The starting design is a nanobody modelled against a largely helical site on a DUF1127 domain-containing protein from Rhodobacterales.

Target sequence: MEVIEDEHTSIERSCTMTSIIARLRTAAAKRAAYNRTVAEISRMPLDVALDLNIYRGDAEKIAYRAVYGA

Starting nanobody: QLQLQESGPGLVKPSETLSLTCTVSGGSDDDIFDLDSWIRQPPGKGLEWIGHIFDDGGPSYNPSLENRVTISVDTSKNQFSLKLSSVTAADTAVYYCARFDIDKGEGKLTYYRGQGTLVTVSS

Predicted structure:
């Protein structure tokens, strides 16, 4: 009966709502960390960039690997 | 606050392998993404990048050295190493290790460089 499945779906939706909120907070924190990392790599002093052989134009790629990578 | 210290023989004979280790101390167990790098400065010349290795990838080397250089990491000892084979007098330089840390949670970036160690290639 679809009504019974709707009750189970509603219960799962309630648990899913709490889980969705937690995942949204985690995603927001990671986006903020990513944005800060991009900004800091983009502004690193030239001598540091040369010591590391990092192109500041690669800031987004490096930040993504750091924050979201395995 | 991290500290980096280069160690290894200060004198190497021509045609042999230069071997250096960078020991990283004072670090945190925090979730860190890092890049380890080796640099050198021959007497009276500018700094030359030797190579680096990212936490999640293999090494990259200066093309002028890549056939002679190996960089490796020993995470259990908090060390990373440089091996440069078939050395000549041209490889005499002050060698520095460097590290670039990204705090994965905060996105904070920190750069460290060791004090350097002179390696002389001589008979």
């Amino acid at each position: 009966m679809e009504v019974i499945e709707d009750e189970h779906t509603s219960i799962e939706r309630s648990c899913t709502m709490t889980s969705i909120i937690a995942r949204l907070r985690t995603a927001a924190a990671k986006r903020a960390a990513y944005n800060r990392t991009v900004a800091e790599i983009s502004r690193m002093p030239l001598d540091v960039a040369l010591d590391l052989n990092i192109y500041r134009g690669d800031a987004e790629k490096i930040a993504y690997r750091a924050v979201y990578g395995a | 606050q991290l500290q980096l210290q280069e160690s290894g023989p200060g004198l190497v004979k021509p045609s042999e392998t230069l071997s250096l280790t960078c020991t990283v101390s004072g670090g945190s167990d925090d979730d860190i993404f890092d890049l380890d790098s080796w640099i050198r400065q021959p007497p009276g010349k500018g700094l030359e990048w030797i190579g680096h290795i990212f936490d999640d990838g293999g090494p990259s080397y200066n093309p002028s050295l890549e056939n002679r250089v190996t960089i490796s990491v020993d995470t259990s000892k908090n060390q990373f190493s440089l091996k440069l084979s078939s050395v000549t007098a041209a490889d005499t330089a002050v060698y520095y290790c460097a590290r670039f840390d990204i705090d994965k949670g905060e996105g904070k970036l920190t750069y460290y460089r060791g004090q350097g160690t002179l390696v002389t290639v001589s008979s």

All structures and binding effects here are computed, not measured. Residues are numbered sequentially along each chain, not by an antibody scheme.

The binder's L35, S37, H52, F100 and Y111 surround target L52, while framework residues I39, W49 and R113 meet target D51 and N53. Binder F33, F54 and D56 gather at target R65, and I102 and L109 in CDR3 lie along the target helix bearing T37, E40 and I41. Each candidate is built from, and compared with, the working design, meaning the best so far.

What does S37G/K104R do? It is expected to reduce affinity, and no reliable pose emerges. In CDR1, S37 hydrogen-bonds to the backbone of target D51 and touches L52, whereas K104 in CDR3 only grazes the target. Losing the serine side chain is a plausible cause, but the changes are not separated.

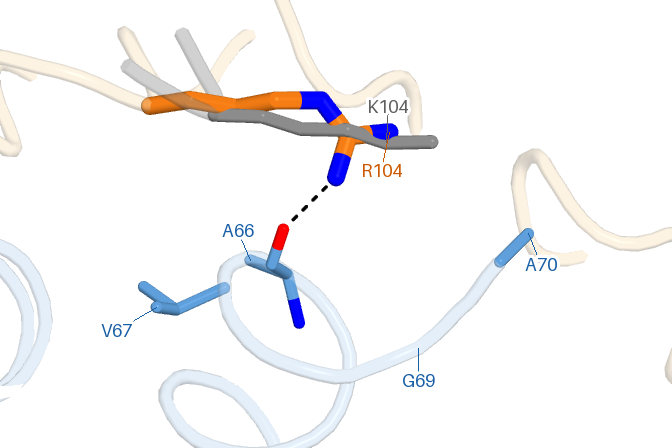
K104R, with the old side chain gray, the new one orange, and target A66, V67, G69 and A70 blue. Throughout, dashed lines are the polar contacts of just the one model drawn; only those that persist from model to model count as bonds in the text.

How does F33L in CDR1 fare? The calculation disfavors it. The phenylalanine rests against target R65 and A66, and with leucine the binder cannot be placed confidently. A flat ring may cover this helical surface better than a smaller, branched group.

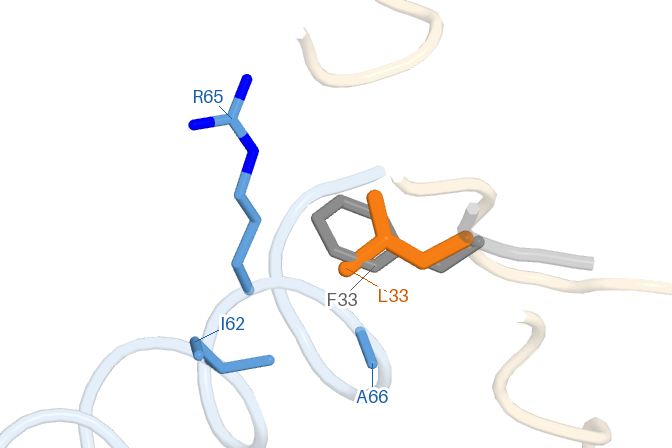
F33L beside target I62, R65 and A66.

What follows from E106T in CDR3? It is expected to enhance affinity greatly and enters the working design. E106 makes a backbone hydrogen bond to target R36; threonine only brushes A33 and R36, while binder K108 now settles against R36. The loop may sit differently, but these contacts do not explain so large a gain.

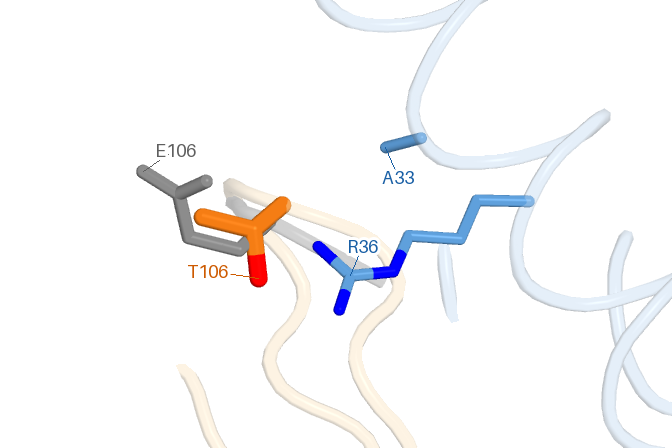
E106T near target A33 and R36.

How is the CDR3 pair F100L/L109K judged? It is strongly disfavored, with no dependable pose. F100 contacts target I41, M44, L52 and I54, while L109 lies against E40 and I41 and makes a backbone hydrogen bond to E40. Shrinking one side chain while charging the other may be too much for this mostly nonpolar patch.

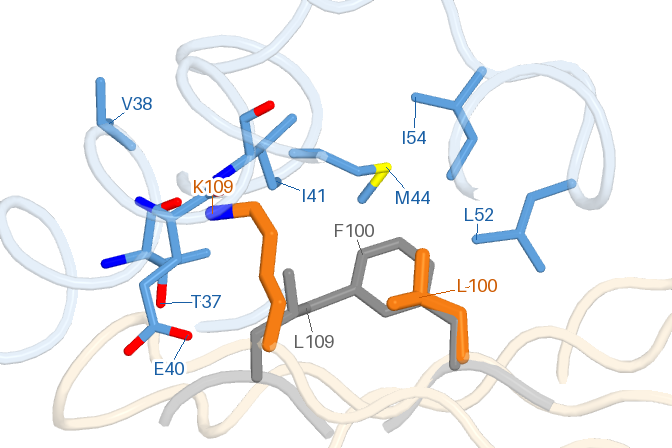
F100L/L109K laid onto the earlier pose, with target residues including E40, I41, M44 and L52.

What happens with I102Y in CDR3? Expected affinity drops sharply. Isoleucine fits against target T37 and A66, and the tyrosine candidate has no clear placement, suggesting too little room for a large, polar-tipped ring.

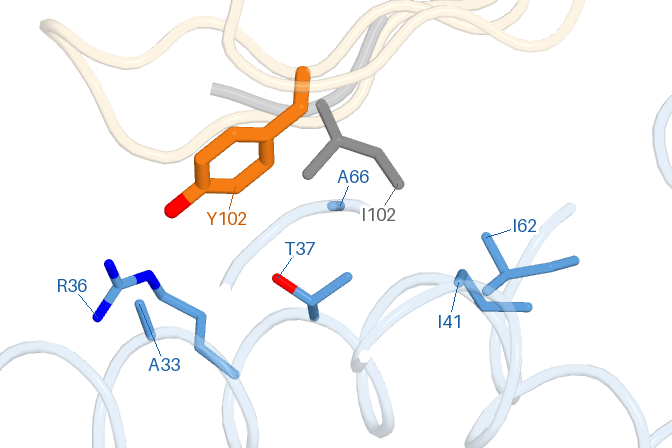
I102Y among target residues including T37, I41, I62 and A66.

Does D56E in CDR2 make a difference? Yes, it is expected to reduce affinity. Aspartate forms a salt bridge with target R65, but glutamate holds no steady contact. The charge is the same, so the bridge probably depends on side-chain length.

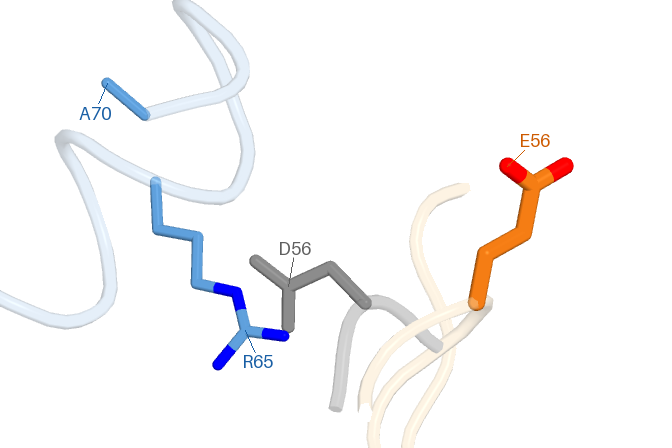
D56E with target R65 and A70.

What about D56Y/G107Y? The calculation strongly disfavors it. Y56 leans on target R65 and A66 in place of the salt bridge, and Y107 in CDR3 meets A33 and R36 in place of glycine's backbone hydrogen bond to T37. Binder F33, F100 and I102 also lose touch with target R65, I54 and A66, respectively. The new rings seem to gain contacts at the expense of the surrounding fit.

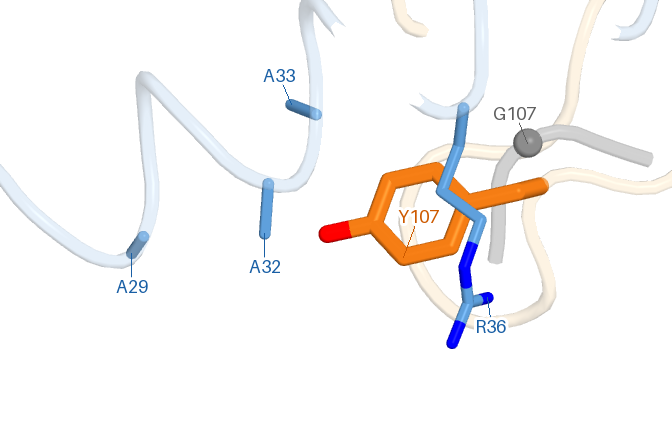
G107Y near target A29, A32, A33 and R36, with the old binder laid onto the new pose.

Where does F54E/K108G stand? It is expected to reduce affinity greatly. In CDR2, E54 trades the ring's packing against target R65 for a salt bridge, while binder D56 loses its own bridge and F33 its contact with that arginine. G108 only skims target R36, where lysine had rested. One new charge pair apparently cannot repay these losses.

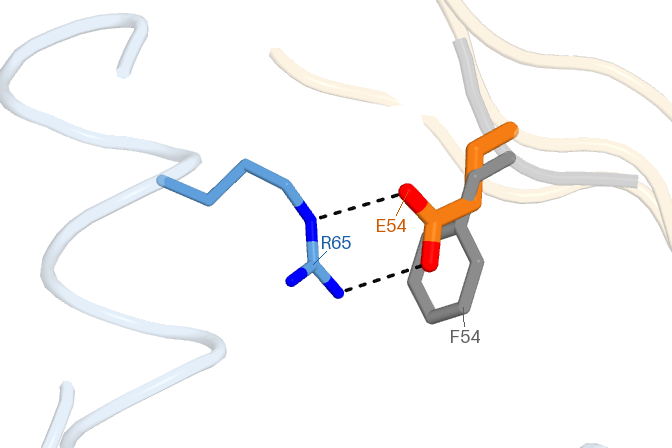
F54E beside target R65.

What is the effect of D55S in CDR2? Predicted affinity is essentially unchanged, and the working design keeps D55. Neither residue makes a lasting contact with the target, which fits the neutral result.

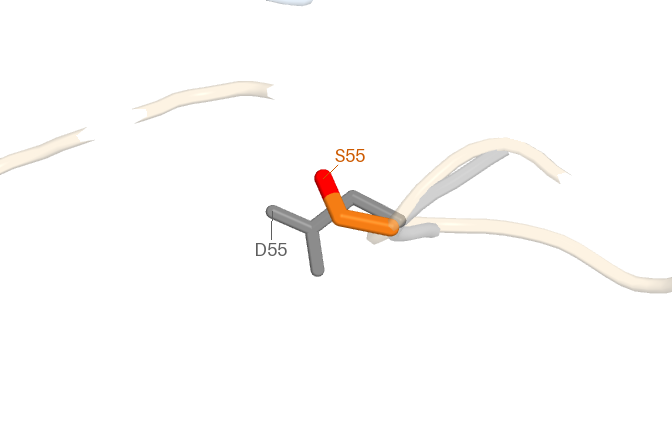
D55S, with no target residue close enough to draw.

How does L35M in CDR1 compare? It is disfavored by the calculation. Methionine still touches target L52 and I54, and binder W49 gains contact with L52. However, binder S37 and Y111 lose their hydrogen bonds to target D51, and S37 leaves L52. The longer side chain may nudge its neighbours out of position.

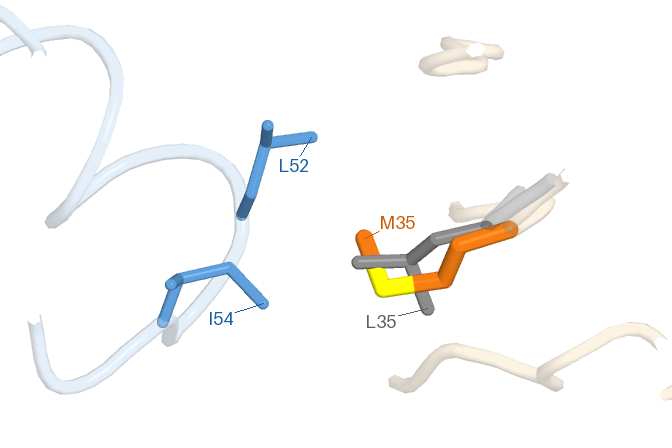
L35M with target L52 and I54.

What comes of F100I/G107L? A large reduction in affinity is expected, and the pose becomes uncertain. The pair removes the ring beside target M44 and L52 and adds bulk where the binder's backbone bonds to target T37. Either change could disturb the fit of CDR3.

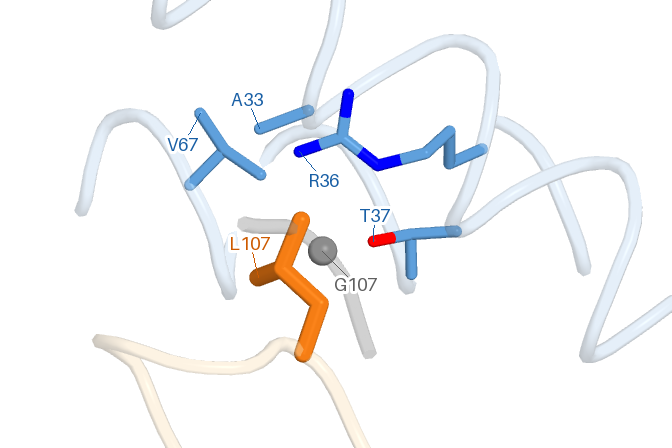
G107L near target A33, R36, T37 and V67.

And D56S/G107K? It is heavily disfavored, and no trustworthy complex is predicted. Serine cannot keep the salt bridge to target R65, and lysine replaces the glycine at target T37, possibly bringing positive charge near R36. Their individual effects are unknown.

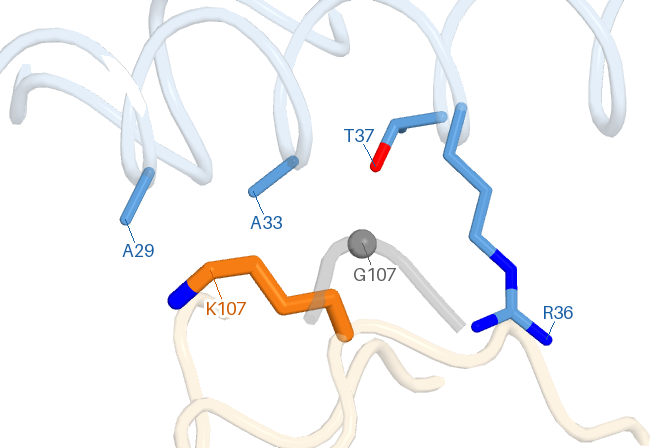
G107K laid onto the earlier pose, near target A29, A33, R36 and T37.

How does the design respond to Y111M in CDR3? Affinity is expected to fall steeply, with no settled pose. Tyrosine lies against target V48 and L52 and hydrogen-bonds to D51. Methionine offers neither ring nor hydroxyl, so nonpolar character alone seems insufficient.

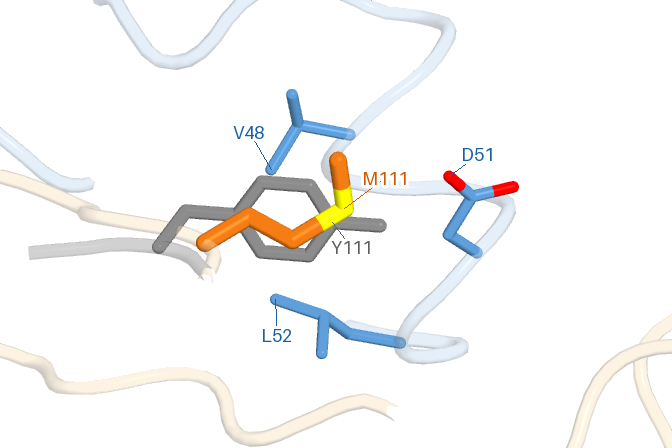
Y111M laid onto the earlier pose, with target V48, D51 and L52.

What does S37R/L109F bring? The calculation strongly disfavors it and cannot place the binder reliably. Both side chains grow, one beside target D51 and L52 and the other against E40 and I41. Crowding at either site is a reasonable guess.

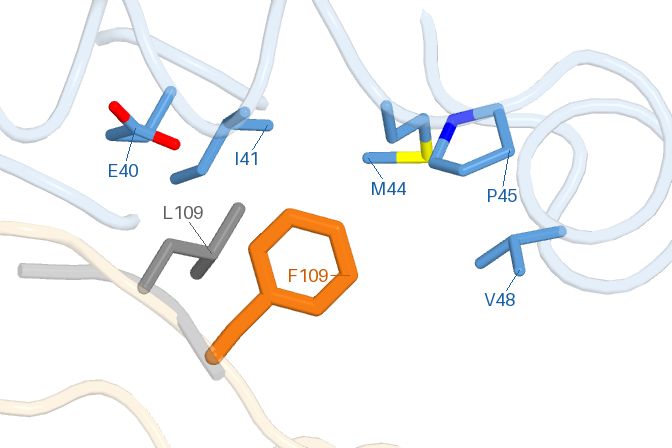
L109F beside target E40, I41, M44, P45 and V48.

How does F100L/K108G turn out? It is expected to enhance affinity, and both changes join the working design. L100 keeps target M44 and L52 but gives up I41 and I54, and G108 retains only a glancing contact with R36. These thinner contacts do not explain the gain, and neither change can be credited alone. Each appeared earlier in a strongly disfavored pair, which casts suspicion on their former partners, L109K and F54E.

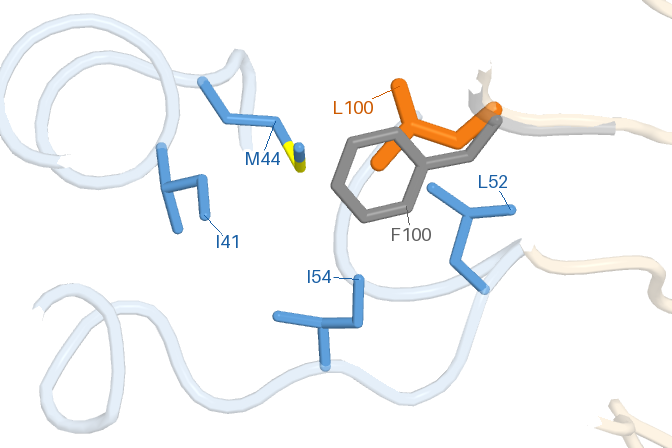
F100L with target I41, M44, L52 and I54.

What results from I102P/G105V in CDR3? It is strongly disfavored, leaving the pose unresolved. I102 contacts target T37 and A66, while G105 passes lightly by A29 and A33. Adding proline and removing glycine both restrict the backbone, perhaps denying the loop the shape it needs.

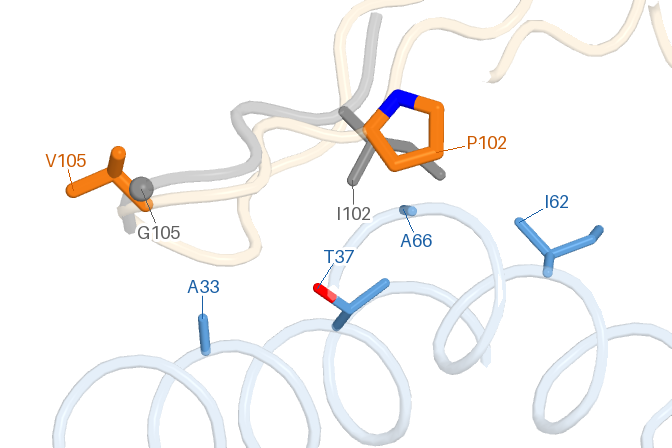
I102P/G105V near target A33, T37, I62 and A66.

What does the calculation make of L35I/F54Y? It finds little difference, so the working design stays as it is. I35 touches target L52 and I54 more lightly than leucine does, while Y54 preserves phenylalanine's packing against I62 and R65. Together, these conservative changes appear tolerated.

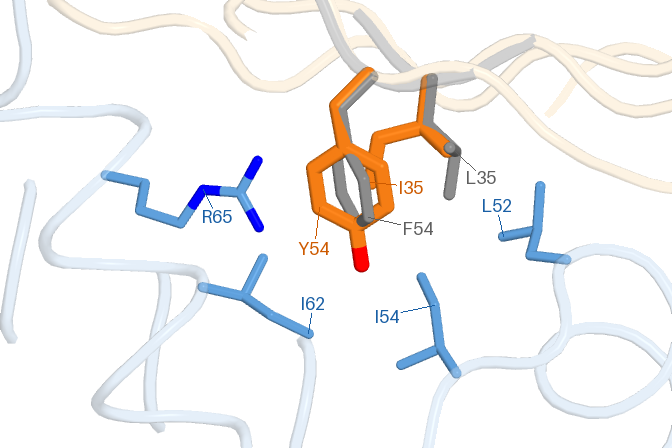
L35I/F54Y with target L52, I54, I62 and R65.

The best design overall carries F100L/E106T/K108G. It is strongly favored over the start, and its interface is predicted with confidence.

Final nanobody: QLQLQESGPGLVKPSETLSLTCTVSGGSDDDIFDLDSWIRQPPGKGLEWIGHIFDDGGPSYNPSLENRVTISVDTSKNQFSLKLSSVTAADTAVYYCARLDIDKGTGGLTYYRGQGTLVTVSS

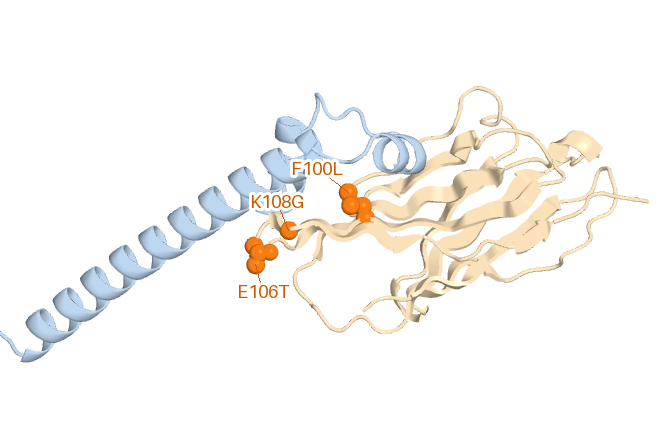
The final complex, with the target pale blue, the binder pale orange and side chains that differ from the start as orange spheres.

The predictions favor a binder that surrounds target L52 with nonpolar side chains, including leucines at 35 and 100, and holds target D51 through a small S37, the hydroxyl of Y111 and the charge of R113. At target R65, they favor aromatic rings at binder positions 33 and 54 beside a short aspartate at 56. Along the target helix from T37 to I41, they favor binder I102, G107 and L109, with threonine at 106 and with G108 accompanying L100.

The changes to avoid are lengthening binder residues 35 or 56, removing the rings at 33 or 111, and putting tyrosine at 102. Replacing S37, G107 or L109, or placing an acid at 54 or proline at 102, also looks unfavorable, though that evidence comes only from paired changes.